Substitutions at a modelled minibinder interface with a HotDog ACOT-type domain

The target is a HotDog ACOT-type domain-containing protein, and the binder is a minibinder of 74 residues.

Target sequence: MDLKNMGEPKIKIVAMPRDTNPAGNIFGGWILAQIDKAGAVAAREVAPIRVVTISFKEVIFKEPVFVGDLVSCYAKIIGVGKTSIRVKVDVIVQRLNEDNKVVKIPVTSAEVTYVSVDRAGNKRVIDEDLKKLCGF

Starting design of the binder: MLEFESEESKLIFEVFENDDGELYIDLKDKDGKILASDAPAIRDKEKGKEFIKELKKHPDDFSKVLVVVARFMQ

Backbone model:
Amino acid sequence: MDLKNMGEPKIKIVAMPRDTNPAGNIFGGWILAQIDKAGAVAAREVAPIRVVTISFKEVIFKEPVFVGDLVSCYAKIIGVGKTSIRVKVDVIVQRLNEDNKVVKIPVTSAEVTYVSVDRAGNKRVIDEDLKKLCGF
Amino acid sequence: MLEFESEESKLIFEVFENDDGELYIDLKDKDGKILASDAPAIRDKEKGKEFIKELKKHPDDFSKVLVVVARFMQ
């Protein structure tokens, strides 16, 4: 993973105590929620009304997340269908190492699929012009 | 206790309930090592009932189980 070419994160948030288990680790469910939010933000580029999350695939938990970590979720559309959007999400944390230097650590990745819907929740065909503007 | 297993990711999600009706979720590898735990994940009993109901809709589809988890942990 090339951290320099990821652009701006869709979510940037500090892991706080209320987001942890008793052992002090950030729970994978909380991380999944951040991934889902980040992917949805990216999907709005082609599905501006609403999206519905359909599936998580290729989920990899590489490293734990700790209290105080600065969590950045990077999301990029990797495919656009008639009503579906596939988004790759990468989660990077920043923390202080034992020498009090900031390090960036890849901790989780996933592919999330969304469906474009209207305000009533019915599937909505993705505008071809928006698809082309995003490179699809 | 409910368990959801993915052979693809080699992960197991376990959901269990304490005496006060609060739900806890553990993430384990196939050897039983706890990789993450959120306790309590859901304190609201009605939200917990809905969470369990939604999880049971997808007993063999780990990718959809993760969607349910992400939705309820918002």

The structures and the binding outcomes described here are all computed, not measured, and any of them may be wrong.

The first variant carries glutamine in place of Ser63 and tryptophan in place of Leu66, both on the binder's second helix. On the matter of this pair, binding is predicted to suffer, by a plain margin. In the starting design, the backbone of Ser63 hydrogen-bonds with the backbone of the target's Phe56, while Leu66 sits against the target's Leu32, Phe56 and Val59. With both substitutions in place, the model gives no reliable placement for either new side chain, so the contacts do not explain the loss. Both new side chains are larger than the old ones, and crowding is a possible cause. The pair cannot be separated, and the starting design remains the running best.

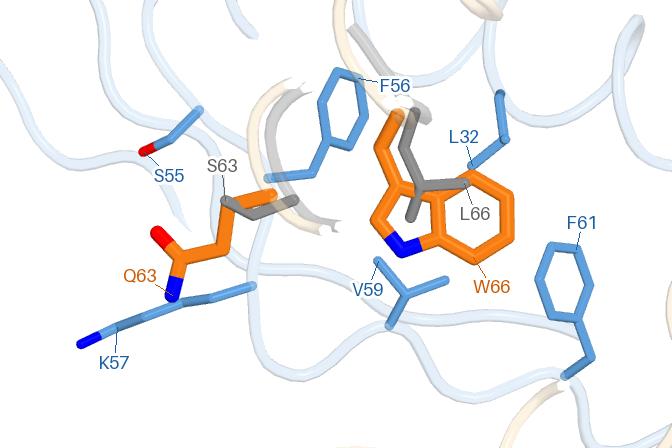
Glutamine in place of Ser63 and tryptophan in place of Leu66, with the old side chains in gray, the new ones in orange and the target's Leu32, Ser55, Phe56, Lys57, Val59 and Phe61 in blue. Dashes in these pictures mark polar contacts in a single prediction; the discussion ignores those that don't recur across predictions.

The next variant has arginine in place of Ala70, further along the same helix. Should the binder carry this substitution, its affinity for the target is predicted to fall, and by a large amount. Ala70 is a small residue resting on the target's Leu32 and Phe56. Arginine is long and charged, and the model cannot place it with confidence. The likely reason is that a bulky, charged group suits neither the space nor the greasy character of this spot. The starting design is kept.

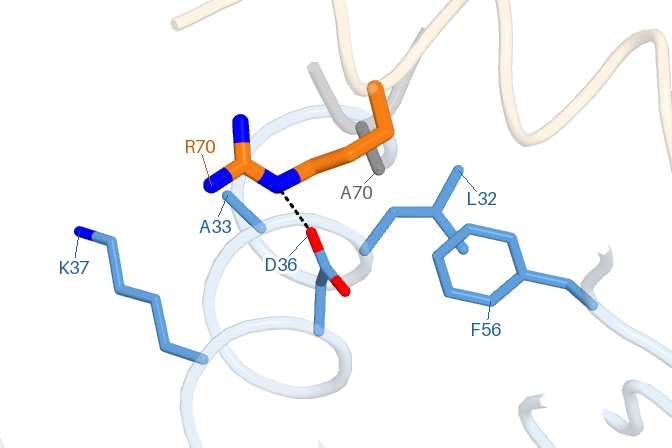
Arginine in place of Ala70, with the target's Leu32, Ala33, Asp36, Lys37 and Phe56.

The third variant puts glutamine in place of Ser9, in a loop of the binder. The substitution appears, in the model, to improve binding to the target, and the gain is large. Ser9 makes only slight contact with the target's Val59. The side chain of Gln9 reaches further, forming hydrogen bonds to the backbone of the target's Phe56, Glu58 and Val59 and lying against its Lys57. Elsewhere, the binder's Leu35 and Ala36 now meet the target's Phe61, although Leu11 loses that residue and Gln74 gives up a hydrogen bond to the target's Asp36. The longer polar side chain probably helps by bonding to backbone that serine is too short to reach. Gln9 is carried forward into the new running best.

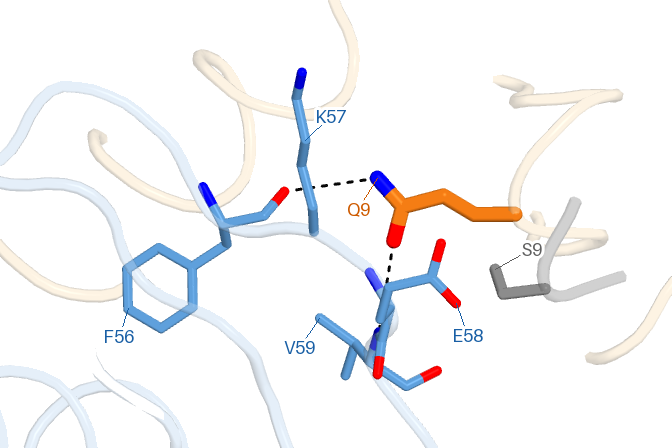
Glutamine in place of Ser9, with the target's Phe56, Lys57, Glu58 and Val59.

A double variant follows on that background, with lysine in place of Arg43, in a loop, and tyrosine in place of Lys64, on the second helix. This variant shows a predicted loss of affinity, and a large one. Arg43 lies against the target's Asp19, whereas Lys43 has no steady contact with the target. Lys64 only grazes the target's Ile54, and Tyr64 holds nothing steadily either. The side chain of Ser63 picks up a hydrogen bond to the backbone of the target's Phe56, but Leu35 loses the target's Phe61. Losing the arginine's hold on an acidic residue may contribute, yet the two substitutions came together and neither can be blamed alone. The running best, with Gln9, stands.

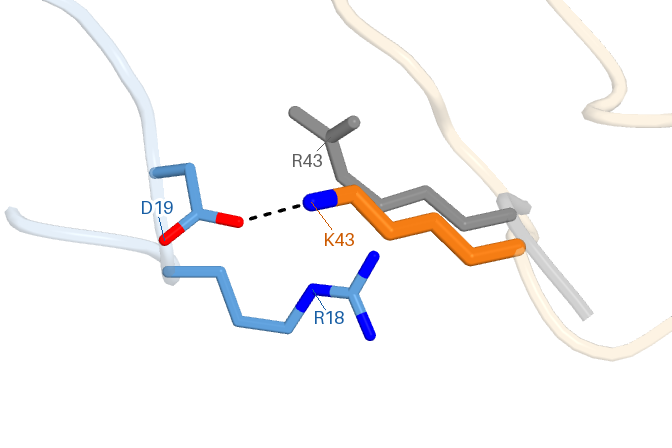
Lysine in place of Arg43, with the target's Arg18 and Asp19.

The next variant carries arginine in place of Gln74, at the binder's C-terminal end. On the matter of this substitution, binding is predicted to be essentially unaffected. Gln74 lies along the target's Lys37. Arg74 keeps that contact and adds a salt bridge with the target's Asp36, a natural pairing of opposite charges. A possible reason for the absence of a gain is that the arginine also sits beside a lysine of like charge. The substitution is not carried forward at this point.

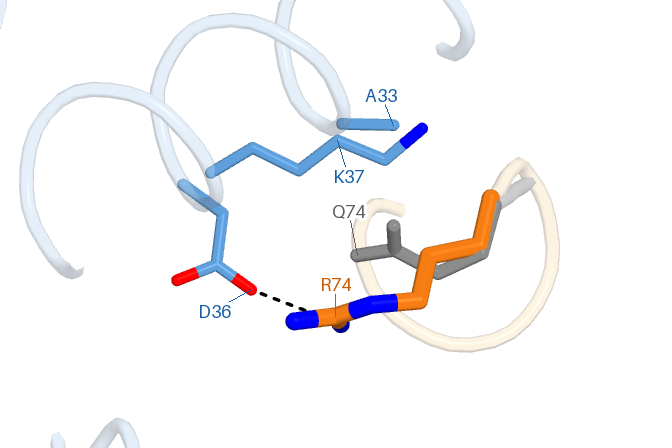
Arginine in place of Gln74, with the target's Ala33, Asp36 and Lys37.

Attention moves to the middle of the second helix, with alanine in place of Val67. Should the binder carry this substitution, its affinity for the target is predicted to fall, by a plain margin. Val67 touches the target's Thr53, Ile54, Ser55 and Phe56. Ala67 retains only Ser55 and Phe56. The smaller side chain covers less of the target strand, which is the probable cause of the loss. The running best keeps its valine.

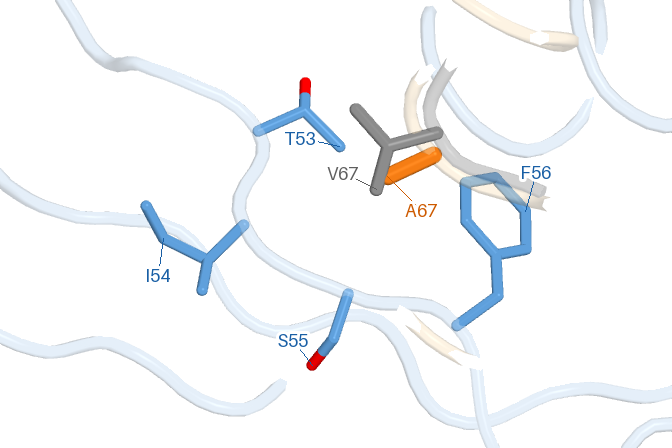
Alanine in place of Val67, with the target's Thr53, Ile54, Ser55 and Phe56.

The following variant combines phenylalanine in place of Leu27, on the third strand of the binder, with arginine in place of Gln74. Together they appear to improve binding to the target, in a plain predicted gain. Leu27 meets only the target's Phe61, while Phe27 reaches its Gly28, Leu32 and Phe61. Arg74 again pairs with the target's Asp36 and stays against its Lys37. In addition, Leu11 gains contact with the target's Val59 and Phe61, and the backbone of Ser37 hydrogen-bonds with that of the target's Phe27. Since arginine at position 74 changed little on its own, the larger aromatic side chain is the likelier source of the gain, though it was not tried without its partner. Both substitutions enter the new running best.

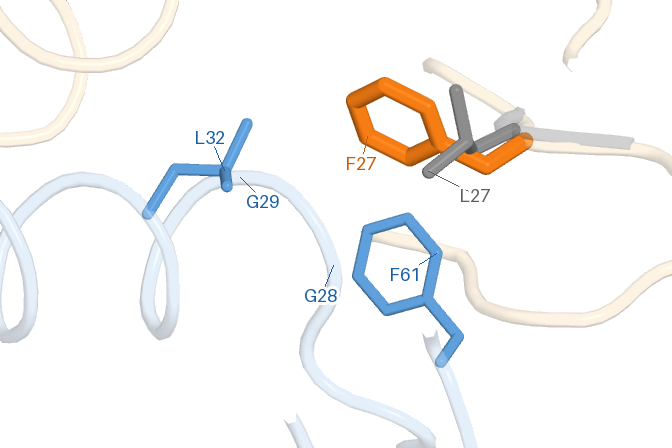
Phenylalanine in place of Leu27, with the target's Gly28, Gly29, Leu32 and Phe61.

Alanine in place of Val67 is then tried again, now on the background with Phe27 and Arg74. This variant shows predicted parity in affinity with the running best. The local contacts shrink as before, this time to the target's Ser55 alone. The binder's Ser37 and Asp38 also lose their contacts with the target's Phe27, and Ser63 loses Ser55, while Pro40 gains the target's Thr20. On contacts alone a loss might be expected. One inference is that the improved background depends less on the valine. The running best is unchanged.

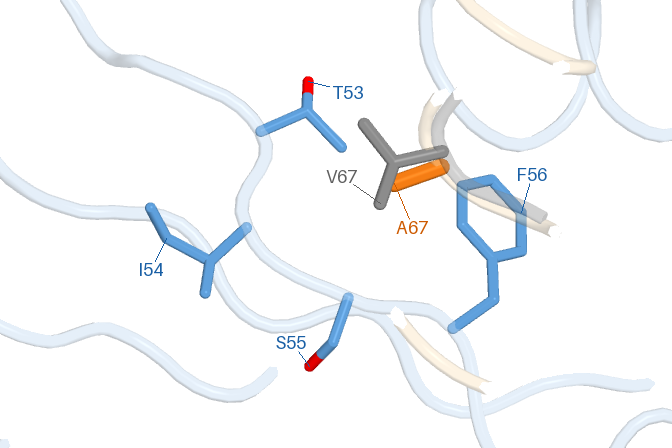
Alanine in place of Val67 on the background with Phe27 and Arg74, with the target's Thr53, Ile54, Ser55 and Phe56.

The next variant has glycine in place of Ala39, in a loop that follows the fourth strand. On the matter of this substitution, binding is again predicted to hold level. Ala39 rests on the target's Asn21, whereas Gly39, with no side chain to offer, only brushes the target's Asn25. The backbone hydrogen bond between the binder's Ser37 and the target's Phe27 also disappears. Alanine's side chain is a single methyl group, so there was probably little to lose here. Ala39 stays in the running best.

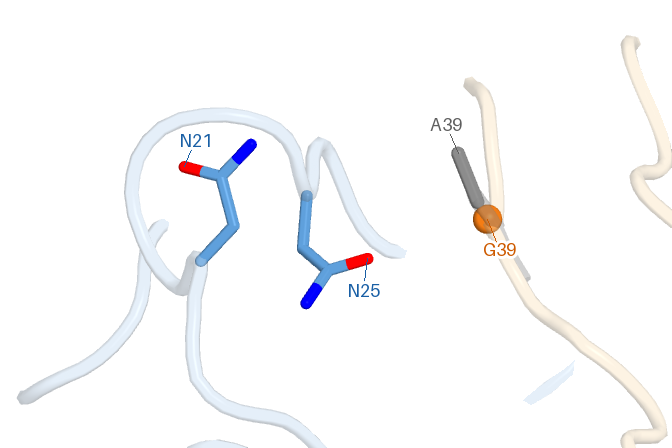
Glycine in place of Ala39, with the target's Asn21 and Asn25.

Position 70 returns with aspartate in place of Ala70. Should the binder carry this substitution, its affinity for the target is predicted to fall sharply. In the running best, Ala70 touches the target's Leu32, Asp36 and Phe56. Asp70 loses Leu32 and places a negative charge close to the target's Asp36, which is also negative. Contacts made by the binder's Ser37 and Asp38 with the target's Phe27, and by Val67 with Thr53, are lost as well. Repulsion between like charges, beside a greasy surface, is the likely reason. The running best keeps its alanine.

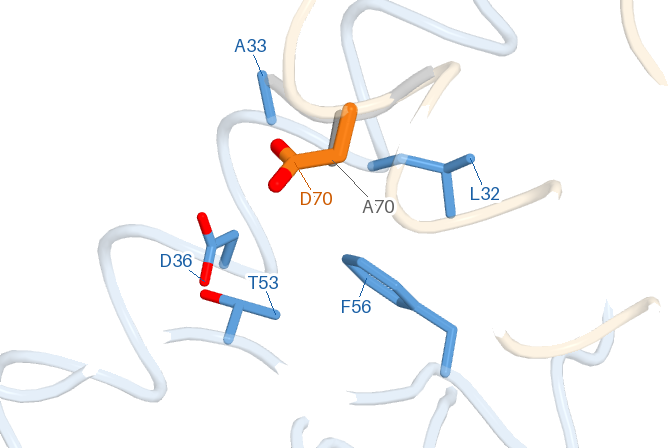
Aspartate in place of Ala70, with the target's Leu32, Ala33, Asp36, Thr53 and Phe56.

The next variant carries isoleucine in place of Asp38, on the fourth strand. The substitution appears, by the model's estimate, to impair binding to the target severely. Asp38 lies against the target's Phe27 and Gly28, and its side chain hydrogen-bonds to the backbone of Gly28, Gly29 and Trp30. Isoleucine is similar in bulk but cannot make such bonds, and the model finds no trustworthy position for it. Losing that polar anchor is the probable cause. Asp38 remains in the running best.

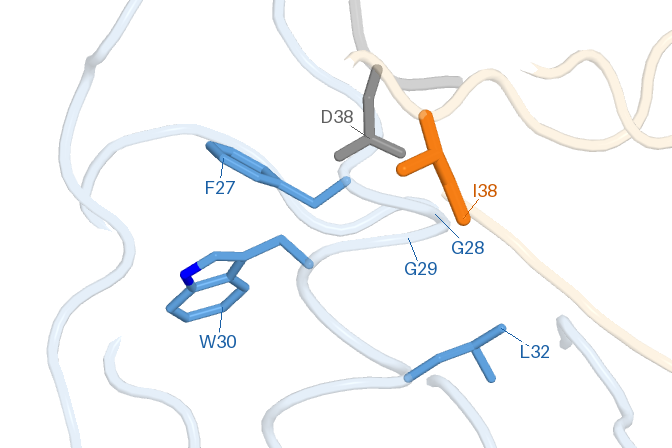
Isoleucine in place of Asp38, with the variant laid onto the earlier design's pose and the target's Phe27, Gly28, Gly29, Trp30 and Leu32 drawn.

On the second strand, a further variant has isoleucine in place of Leu11. It shows predicted parity in affinity. Leu11 and Ile11 both sit against the target's Val59 and Phe61, and the only recorded cost is that Gln9 loses its hydrogen bond to the backbone of the target's Phe56. The two side chains are alike in size and greasiness, which probably accounts for the even result. Leucine is retained.

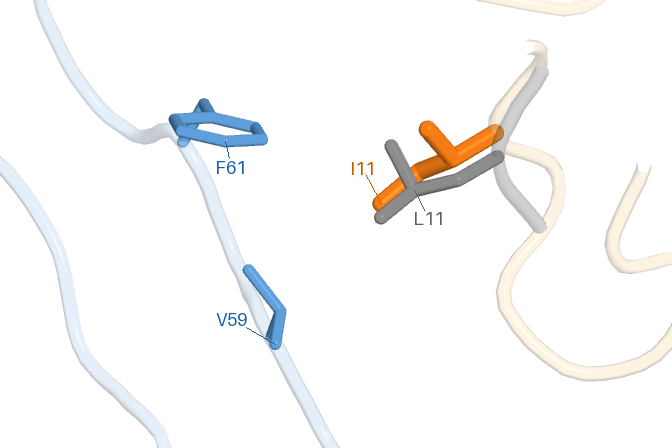
Isoleucine in place of Leu11, with the target's Val59 and Phe61.

Another double variant joins glutamate in place of the binder's Asp19, in a loop, to alanine in place of Val67. On the matter of this pair, binding is predicted to stay about the same. Neither Asp19 nor Glu19 of the binder has a steady contact with the target. Ala67 again keeps only the target's Ser55, and contacts made by the binder's Ser37, Ala39 and Ser63 drop away. The result matches that of alanine alone on this background, as might be expected if position 19 lies clear of the interface. The running best does not change.

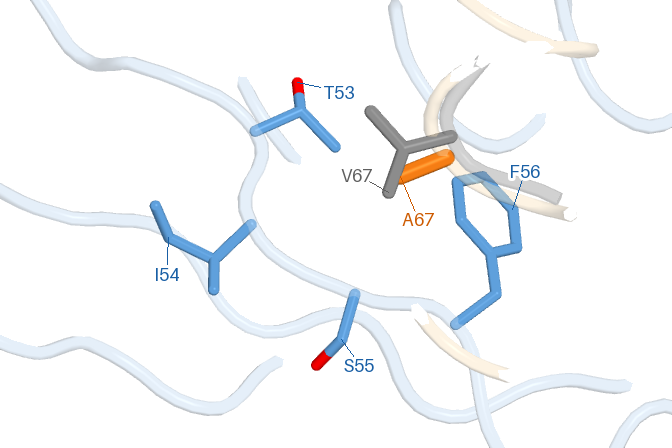
Alanine in place of Val67, from the variant that also carries glutamate in place of the binder's Asp19, with the target's Thr53, Ile54, Ser55 and Phe56.

The next variant places leucine at Ser63 and methionine at Ala70, both on the second helix. Should the binder carry the two together, its affinity for the target is predicted to fall by a large amount. Ser63 touches the target's Ser55 and shares a backbone hydrogen bond with Phe56; Ala70 meets Leu32, Asp36 and Phe56. The model is unsure where either new side chain goes, so the contacts offer no direct explanation. Both replacements are greasy but much larger, and lack of room is a reasonable suspicion. Neither can be singled out, and the running best stands.

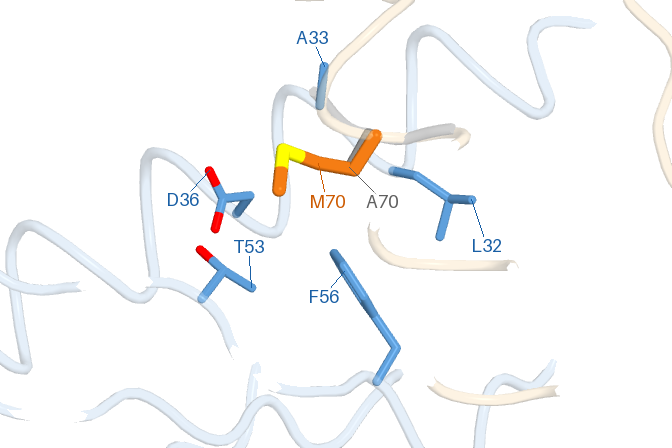
Methionine in place of Ala70, with the target's Leu32, Ala33, Asp36, Thr53 and Phe56.

A further pair sets serine in place of Ala36, on the fourth strand, and isoleucine in place of Val67. Together they appear to impair binding to the target, by a plain predicted margin. Ala36 rests on the target's Phe61; Ser36 instead hydrogen-bonds through its side chain to the backbone of Gly28. Ile67 keeps the target's Thr53, Ile54 and Phe56 but loses Ser55. The binder's Asp38 loses Gly28, and Ala39 loses Asn21. Exchanging a greasy contact with Phe61 for a polar one may be part of the cost, but the two effects cannot be divided. The running best is kept.

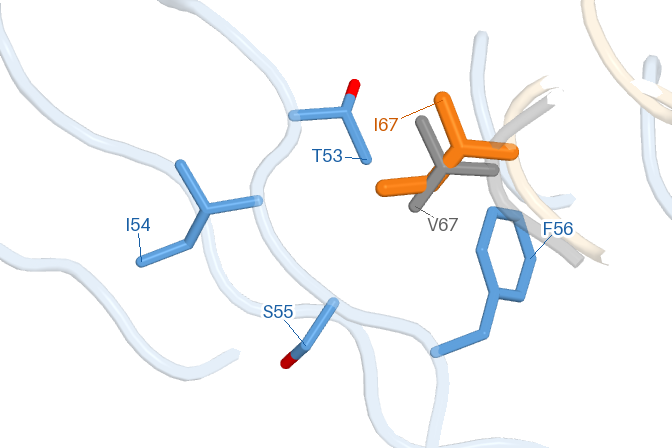
Isoleucine in place of Val67, with the target's Thr53, Ile54, Ser55 and Phe56.

The last variant has valine in place of Ile25, on the third strand. It shows predicted parity in affinity with the running best. Ile25 makes only marginal contact with the target's Gly29, and Val25 has no steady contact at all. Some contacts of the binder's Ser37, Asp38 and Ala39 also vanish, without a visible penalty. A residue that contributes so little can probably be trimmed at little cost. Ile25 stays.

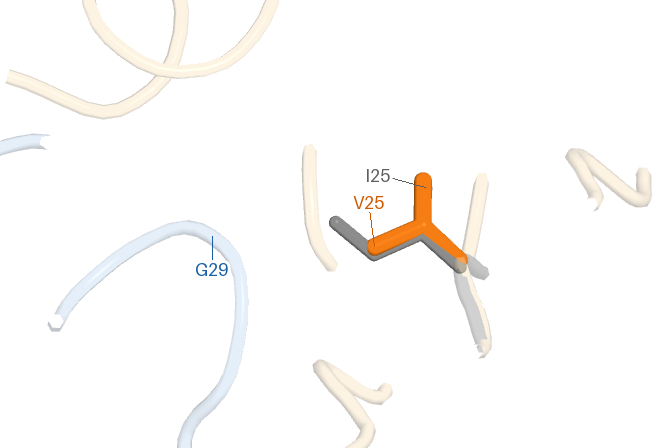
Valine in place of Ile25, with the target's Gly29.

The overall best is therefore the design with Gln9, Phe27 and Arg74, which is predicted to bind far better than the starting design.

Final design of the binder: MLEFESEEQKLIFEVFENDDGELYIDFKDKDGKILASDAPAIRDKEKGKEFIKELKKHPDDFSKVLVVVARFMR

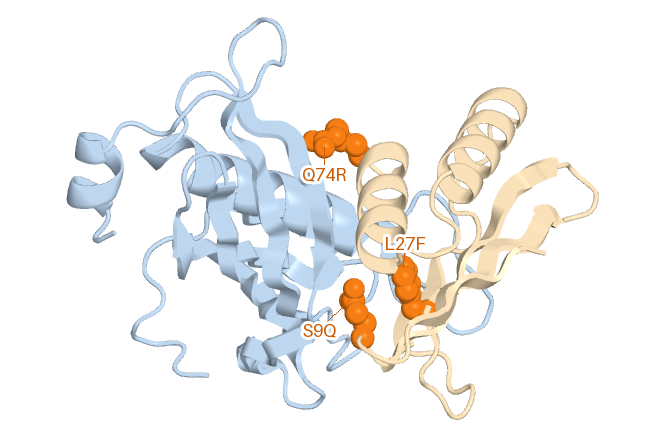
The whole final complex, with the target in pale blue, the binder in pale orange and the side chains that differ from the starting design as orange spheres.

For this target, the predictions favor a binder that meets a greasy surface with well-fitted side chains and places a few polar groups precisely. At position 9 they favor glutamine, long enough to hydrogen-bond to the backbone around the target's Phe56 to Val59. At position 27 they favor phenylalanine against Leu32 and Phe61, although its benefit was seen only alongside Arg74. Position 38 calls for aspartate, whose side chain bonds to the backbone of the target's Gly28, Gly29 and Trp30; a greasy replacement is predicted to be very costly.

Position 70 should stay small and uncharged. Arginine and aspartate each bring a large predicted loss there, and methionine fares no better in company with a change at Ser63. Position 67 suits valine, but the need for it depends on the background: alanine costs affinity before Phe27 and Arg74 are present, and little afterwards. Position 11 accepts either leucine or isoleucine against Val59 and Phe61. Arginine at position 74 can pair with the target's Asp36, but is not predicted to help by itself.

Positions 25 and 39 appear forgiving of slightly smaller side chains. Ser63, Leu66, Arg43, Lys64 and Ala36 are best left alone for now, since the variants that change them are predicted to lose affinity, though always in combinations that hide which substitution is at fault. Above all, the predictions advise against bulk or charge at position 70, and against giving up the polar anchor at position 38.